# Substitutions in a minibinder against a Brocadiaceae transposase protein

The target was a transposase IS204/IS1001/IS1096/IS1165 helix-turn-helix domain-containing protein from Candidatus Brocadiaceae, possibly a single domain of it. The site comprised a β-strand, nearby loops and part of a helix.

Target sequence: MSKTFYDSETKRARDLSSGSFRISVEFEYRRVFCKKCNAVKVETLSWLASNIRYTKRYERYIGRLCRELTIKRVVELERLSWYQVRQIEINYMHELVGRLGKITRHLR

Starting minibinder, 79 residues: QNDSRYDTPVKFIVTPDDPDGDGGGERELYITIKPKNPSAVEPFLDFLPRLLARFKQPTPETEKRIAERLEEFAKRIDQ

The predicted pose of the binder on its target:
């Protein structure tokens, strides 16, 4: 038992929609004190994106939409802000470059 | 992670996406699970959409049936 609970906050992440339903996940975002590290650490959640407002799969979905649609259209469809869509697009493009070994074309 | 088992609740918030109406007129569903660890949420994320596709509108009856199916699913993945 090298870690003890430090604190938590209730957070909400948007996930993929299902037909006519929008889905969000409300969860506890936990920090723990690690005795080995003598430091407070965030508990890692494999299904969350680095921006914890989204699941990984939702970010990938939005990124794929941005390959086909304008950011404005994605904003309208998904009811996200322009800034949110833009940031997801940037993260998605960085992931693509990492896999392909080169920069893909600018989508917007 | 192989942390001590906690009954950490996770709540799914299912909102009808009606472009002609507003969300204020239709009921949201709140479905709570208690996975054995935080990583166990991912199978529920995969299962829930398939379950919801079988229902057109959230109702008290639908919510109960969904919760029952999620509890059954949870027992299978805990084995």
């Amino acid at each position: 038992m090298s870690k003890t609970f430090y604190d938590s906050e209730t957070k909400r992440a948007r996930d993929l929609s299902s037909g006519s339903f929008r889905i969000s996940v409300e969860f506890e975002y936990r920090r723990v004190f690690c005795k080995k590290c003598n430091a407070v650490k965030v508990e890692t959640l494999s299904w969350l994106a680095s921006n914890i407002r989204y699941t990984k799969r939702y970010e990938r979905y939005i990124g794929r939409l941005c390959r086909e649609l304008t950011i404005k259209r994605v904003v309208e469809l998904e009811r996200l802000s322009w800034y949110q869509v833009r940031q997801i697009e940037i993260n998605y493009m960085h992931e693509l470059v990492g896999r392909l070994g080169k920069i893909t074309r600018h989508l917007r | 992670q192989n942390d001590s088992r906690y009954d950490t609740p996770v709540k799914f918030i299912v909102t009808p996406d009606d472009p002609d109406g507003d969300g204020g007129g239709e009921r949201e569903l709140y479905i709570t699970i208690k996975p054995k660890n935080p990583s166990a949420v991912e199978p529920f994320l995969d299962f829930l959409p398939r379950l919801l596709a079988r229902f057109k509108q959230p109702t008290p009856e639908t919510e109960k049936r969904i919760a029952e199916r999620l509890e059954e699913f949870a027992k299978r993945i805990d084995q």

All structures and binding outcomes described here were predicted by computation, and none was measured.

In the starting model, binder Lys11, Ile13, Thr15 and Asp17 formed backbone hydrogen bonds with target Glu26, Ser24, Arg22 and Ser20, respectively, pairing the chains as in a β-sheet. Between them, binder Phe12 lay against target Val25, and binder Val14 against target Phe21. The binder's first helix covered target Trp47 and Ile23 and formed a salt bridge with target Arg57. Each variant was made from, and compared with, the best design so far, termed the incumbent.

## 1. D17K, L45M and A53R

Together, D17K, L45M and A53R were expected to enhance affinity, and this variant became the incumbent. In the loop after the binder's strand, Lys17 gave up the aspartate's salt bridge with target Arg79, but kept the backbone bond to Ser20 and the contact with Arg22. It also lay along target Ser20 and Phe21 and hydrogen-bonded to the Gly19 backbone.

In the binder's helix, Met45 retained the leucine's interactions with target Trp47 and Arg57 and added packing against Thr55 and Arg57. Binder Arg53, like the alanine, only grazed target Ser18. Elsewhere, binder Glu42 gained a hydrogen bond to target Ser46, while binder Leu48 left target Ile23. The long, flexible lysine and methionine may have covered the surface more fully, although no substitution was tested alone.

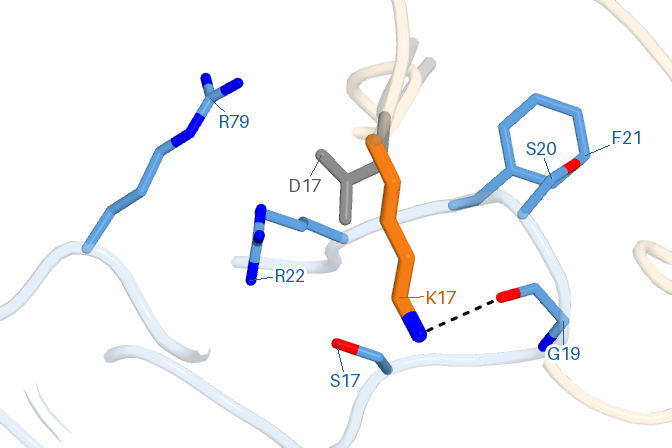
D17K, with the old side chain in gray, the new one in orange, and target residues including Gly19, Ser20, Phe21, Arg22 and Arg79 in blue. Each close-up shows one of several predicted models, with close polar atoms joined by dashes; the discussion ignores those that don't recur across predictions.

## 2. P58L

P58L, in the loop following the binder's first helix, was expected to enhance affinity and was carried forward into a new incumbent. Both proline and leucine rested on target Phe21, and binder Phe55 now joined them at that aromatic ring. A branched aliphatic side chain may fit the ring better, or removing proline's backbone constraint may have let the loop settle more favorably.

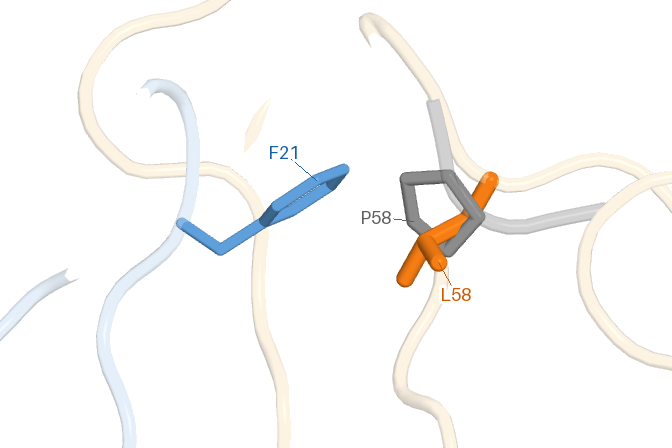
P58L beside target Phe21.

## 3. L52M

The helix substitution L52M left predicted affinity about the same, so the incumbent was retained. Binder Leu52 had touched both Phe21 and Ile23 of the target, whereas methionine kept only Phe21. Binder Leu48 regained its contact with target Ile23, suggesting that neighboring hydrophobic residues could share the coverage of this patch.

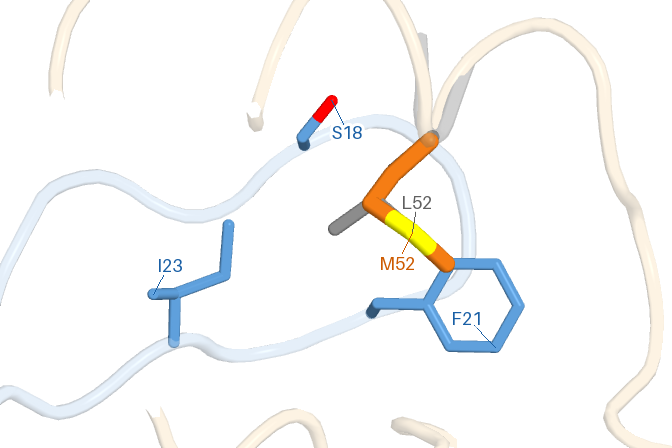
L52M with target Ser18, Phe21 and Ile23.

## 4. R5L

R5L, in the binder's N-terminal loop, was expected to have little effect on affinity and was not adopted. The backbone of binder Arg5 had hydrogen-bonded to target Arg30. Leucine lost that bond and only brushed target Thr4, Arg30 and Val32, which implied that the bond contributed little.

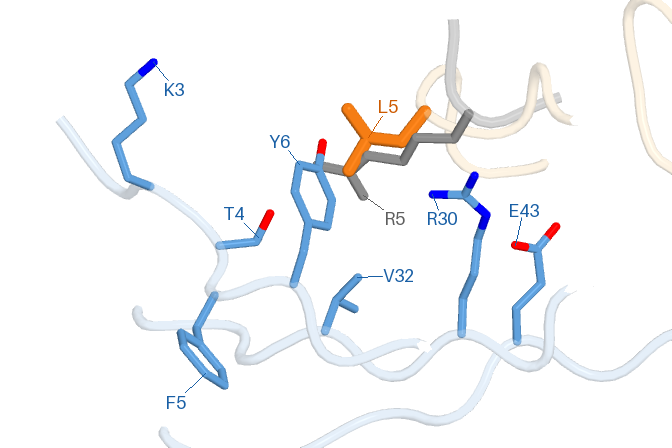
R5L among target residues including Thr4, Arg30, Val32 and Glu43.

## 5. R5Y

With R5Y, no appreciable change in affinity was predicted, and the incumbent stood. Binder Tyr5 preserved the backbone bond to target Arg30 and leaned against Arg30 and Glu43. Binder Lys17 gained contact with target Gly19, while binder Lys11 lost its packing against target Glu26. An aromatic ring offers a broad surface for long charged side chains to lie on, but here it brought no evident benefit.

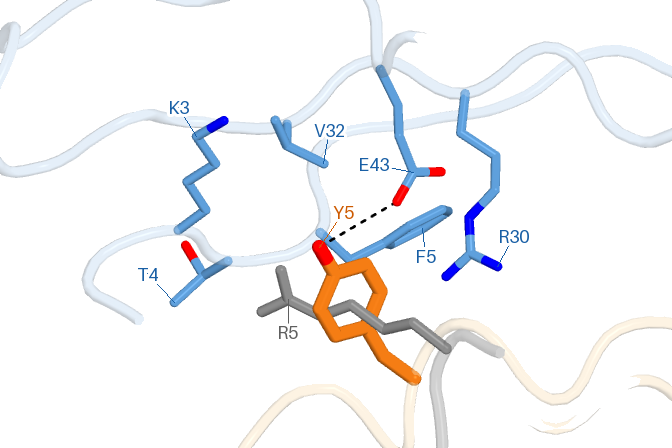
R5Y near target residues including Arg30, Val32 and Glu43.

## 6. T15E, P38E and L52M

The combination of T15E, P38E and L52M was expected to leave affinity essentially unchanged and was set aside. On the binder's strand, Glu15 maintained the backbone pairing with target Arg22 and added packing against it, without forming a salt bridge. Binder Pro38 had no persistent contact in the incumbent, whereas glutamate reached target Leu45 and hydrogen-bonded to the Ser46 backbone. Binder Met52 again ceded target Ile23 to binder Leu48, and binder Lys11 no longer lay against target Glu26. These gains and losses may have been minor or may have offset one another.

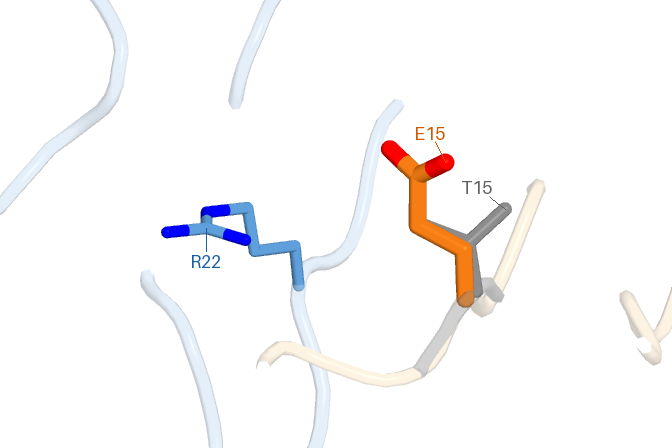
T15E opposite target Arg22.

## 7. F12Q

F12Q, in the binder's pairing strand, was expected to reduce affinity greatly and was rejected. Binder Phe12 had rested on target Val25, but glutamine made no lasting contact with the target. Renewed contact between binder Leu48 and target Ile23 did not compensate. Backbone hydrogen bonds align paired strands, while buried nonpolar side chains often supply much of their stability. The smaller, polar amide probably removed such an anchor, and may also have disturbed the binder's own packing.

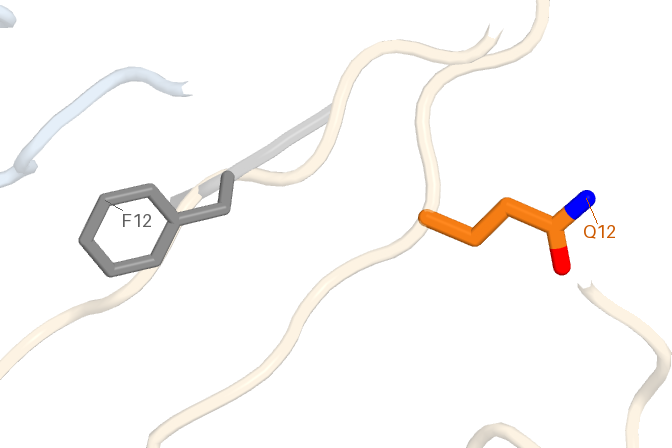
F12Q, with the old binder superimposed on the new pose and no target residue near enough to be drawn.

## 8. T8Q, P49R and K56T

A variant carrying T8Q, P49R and K56T roughly matched the incumbent in predicted affinity and was not kept. At binder loop position 8, contact shifted from target Glu28 to Arg30. In the helix, binder Arg49 preserved the proline's backbone bond to target Ser18, added packing against Leu16 and Ser18, and hydrogen-bonded to the Ser17 backbone. It also approached target Arg57, where repulsion between positive charges may have cancelled those gains. Binder Leu52 picked up target Ser18, while binder Thr56, like the lysine, scarcely reached target Ser20 and Phe21.

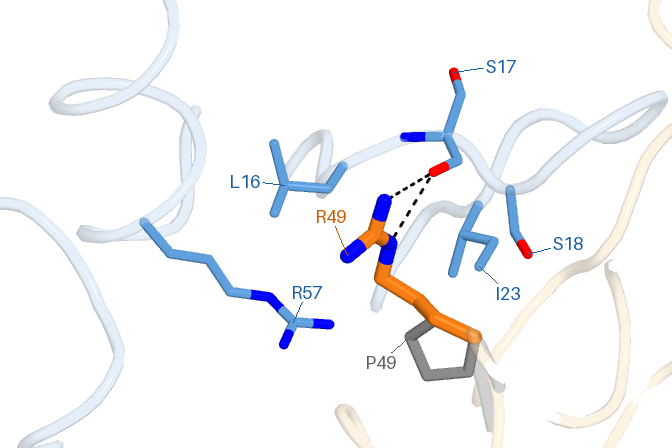
P49R with target Leu16, Ser17, Ser18, Ile23 and Arg57.

## 9. P49R

On its own, P49R was expected neither to enhance nor to reduce affinity, and the proline stayed. The arginine again engaged the target loop from Leu16 to Ser18, where proline had offered only a backbone bond, and this time it lay directly against target Arg57. This was consistent with a trade between wider contact and like-charge repulsion.

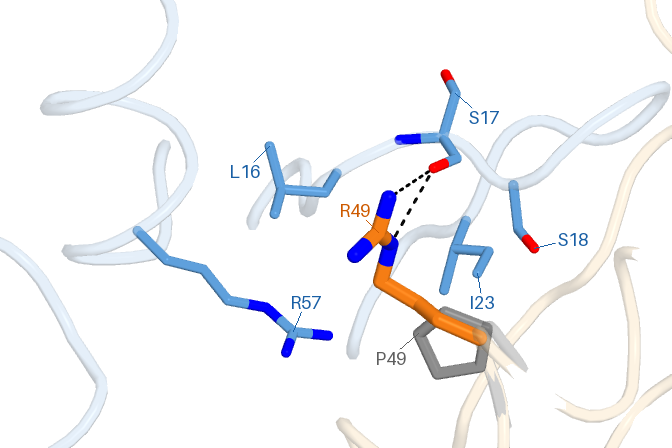
The single substitution P49R beside target Leu16, Ser17, Ser18, Ile23 and Arg57.

## 10. S4L

S4L, near the binder's N-terminus, made little difference to expected affinity and was not carried forward. Serine had no stable partner, whereas leucine touched target Val32 and Glu43. The cost of ordering a terminal loop may have absorbed any benefit from this nonpolar contact.

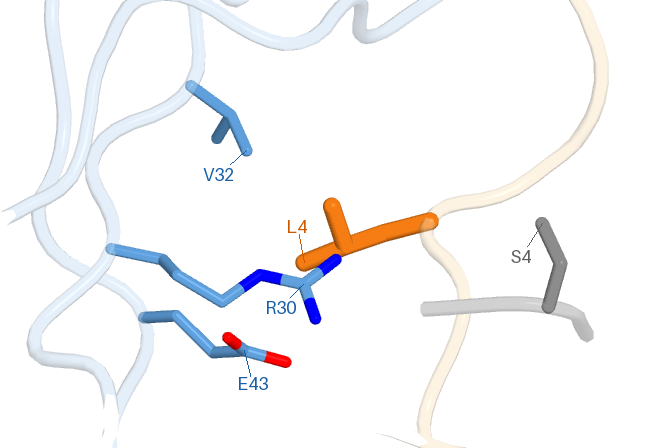
S4L with target Arg30, Val32 and Glu43, the old binder being overlaid on the new pose.

## 11. T8Q, P38E and P49R

When T8Q, P38E and P49R were combined, predicted affinity stayed level and the incumbent remained. Binder Gln8 kept target Glu28 and added Arg30. Binder Glu38, unlike the proline, contacted target Leu45 and hydrogen-bonded to Ser46. Binder Arg49 repeated its loop contacts, still close to target Arg57, and binder Leu52 and Arg53 both engaged target Ser18. However, binder Glu42 lost its bond to target Ser46, and binder Met45 left target Thr55. The helix appeared to have redistributed its interactions without net advantage.

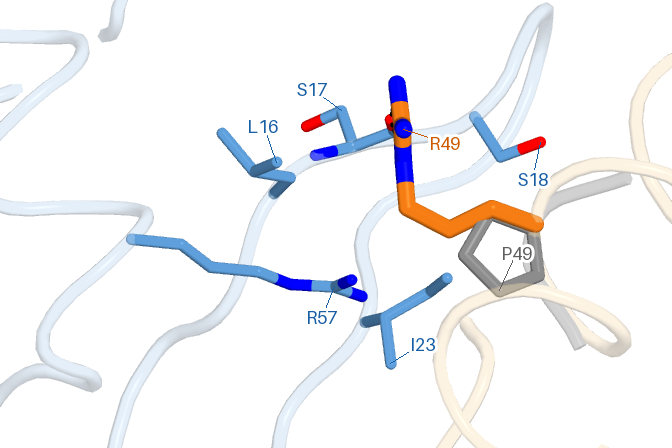
P49R in this variant, with target Leu16, Ser17, Ser18, Ile23 and Arg57.

## 12. R5L, K11R and K56S

R5L, K11R and K56S were jointly expected to preserve affinity without enhancing it, and none was retained. Binder Leu5 exchanged the backbone bond to target Arg30 for packing against Arg30 and Glu43. On the strand, binder Arg11 reproduced the lysine's backbone pairing, packing and salt bridge with target Glu26, suggesting that either positive side chain suited this acidic partner. Binder Ser56 remained at the margin of target Ser20 and Phe21.

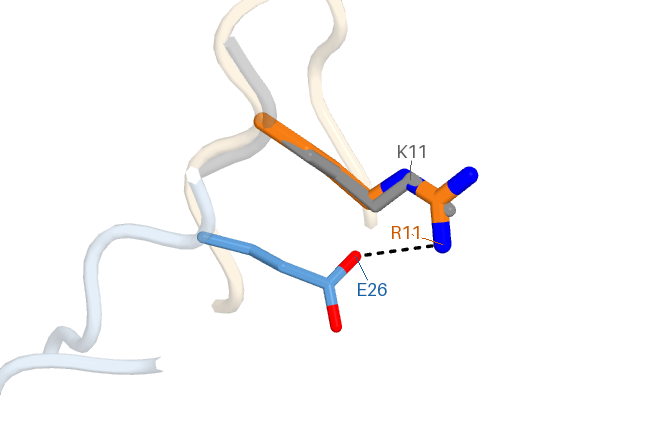
K11R opposite target Glu26.

## 13. S4L, R5L and K11R

For S4L, R5L and K11R together, computed affinity was similar to that of the incumbent, which was kept. Binder Leu4 found a contact that serine had lacked, this time target Lys3, while binder Leu5 lost the bond to target Arg30 and merely skimmed it. Binder Arg11 again stood in for lysine at target Glu26, and binder Met45 lost target Thr55. The leucines' changing partners across variants suggested that the terminus had no well-defined pocket to fill.

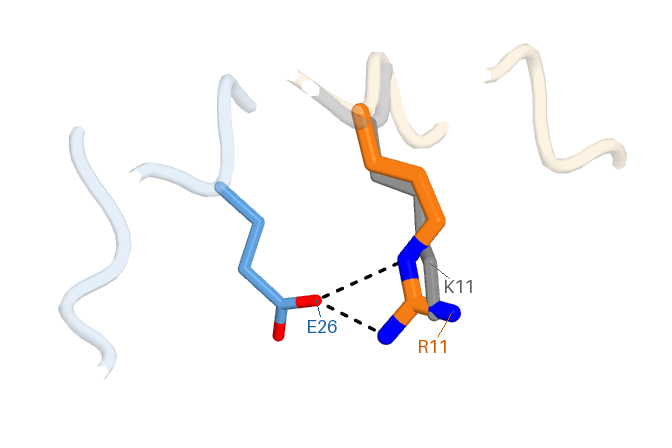
K11R in this variant, beside target Glu26.

## 14. P38E

Tested alone, P38E was predicted to be about neutral for affinity and was not adopted. Where proline had made no sustained contact, glutamate touched target Leu45 and Ser46 and hydrogen-bonded to both the backbone and side chain of Ser46. Farther along the helix, binder Glu42 lost contact with target Trp47, and binder Met45 with target Thr55. These losses may have balanced the new bonds, which at a protein surface must also compete with water.

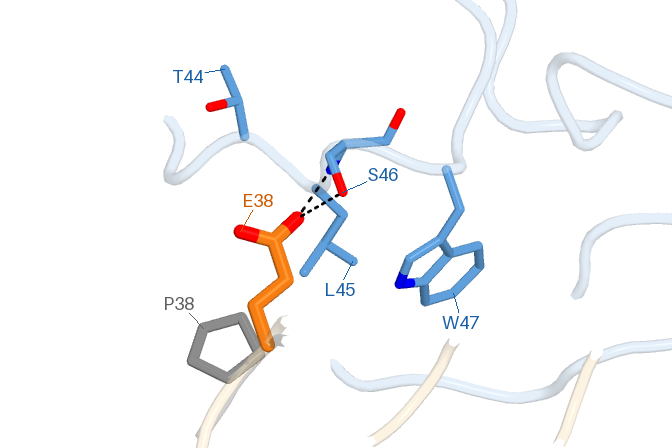
P38E with target Thr44, Leu45, Ser46 and Trp47.

## 15. L58I

The loop substitution L58I was not expected to alter affinity appreciably, so leucine was retained. Isoleucine likewise rested on target Phe21, although binder Phe55 lost its contact with that ring. The Phe55 contact therefore seemed dispensable, and the earlier predicted gain more likely reflected the replacement of proline by a branched aliphatic residue.

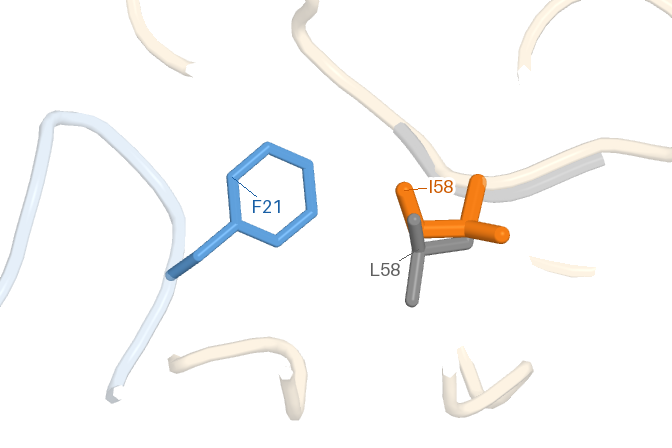
L58I beside target Phe21.

## 16. M45E, D46E and R50F

The helix substitutions M45E, D46E and R50F were together expected to reduce affinity, and the variant was discarded. Binder Glu45 kept the methionine's interactions with target Arg57 and added a salt bridge to it, but lost Trp47 and Thr55 and lay against the like-charged target Asp15. Binder Glu46 lost the aspartate's salt bridge and hardly reached target Arg57. Binder Phe50 only grazed target Ser18, replacing an arginine with no regular contact. Lost nonpolar packing, charge repulsion and the displaced salt bridge were all plausible causes, and their effects could not be separated.

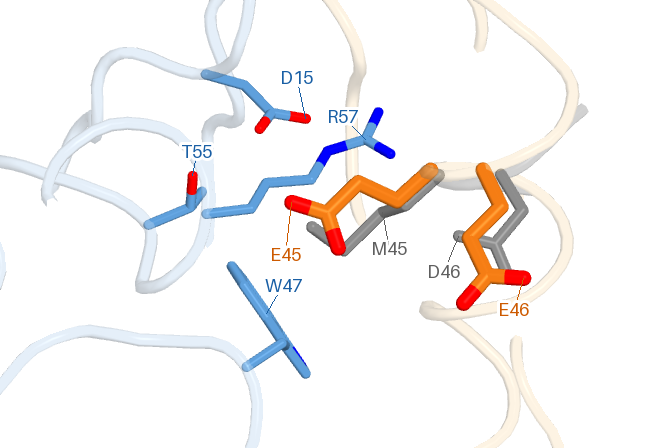
M45E and D46E with target Asp15, Trp47, Thr55 and Arg57.

## Final design and preferences of the target

The best design overall was variant 2, carrying D17K, L45M, A53R and P58L. Together, these were expected to enhance affinity greatly over the starting design.

Final sequence: QNDSRYDTPVKFIVTPKDPDGDGGGERELYITIKPKNPSAVEPFMDFLPRLLRRFKQLTPETEKRIAERLEEFAKRIDQ

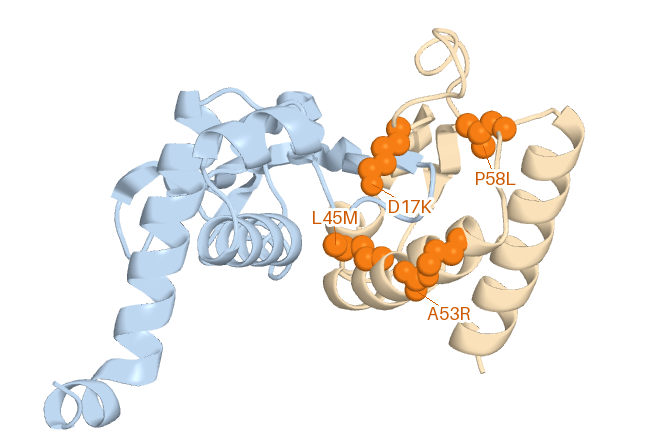
The final complex, with the target in pale blue, the binder in pale orange and side chains that differ from the start as orange spheres.

The predictions favored a binder whose residues 11 to 17 paired with the target backbone from Glu26 to Ser20, supported by hydrophobic side chains. The clearest evidence was for phenylalanine at binder position 12, against target Val25, and leucine or isoleucine at position 58, against target Phe21. Binder Val14 and either leucine or methionine at position 52 also covered that ring. Lysine or arginine served at binder position 11, opposite target Glu26.

The favored helix placed binder Val41, Glu42 and Met45 over target Trp47, with binder Asp46 bridging to target Arg57. Support for binder Met45, Asp46 and Lys17 came only from combined substitutions.

The predictions argued against polar glutamine at binder position 12 and, less certainly, against an acid at position 45 or a longer acid at position 46. Added contacts at binder positions 4, 5, 8, 15, 38 and 49 brought no expected gain in affinity. Overall, they favored preserving the strand pairing and keeping target Phe21, Val25 and Trp47 covered by nonpolar side chains.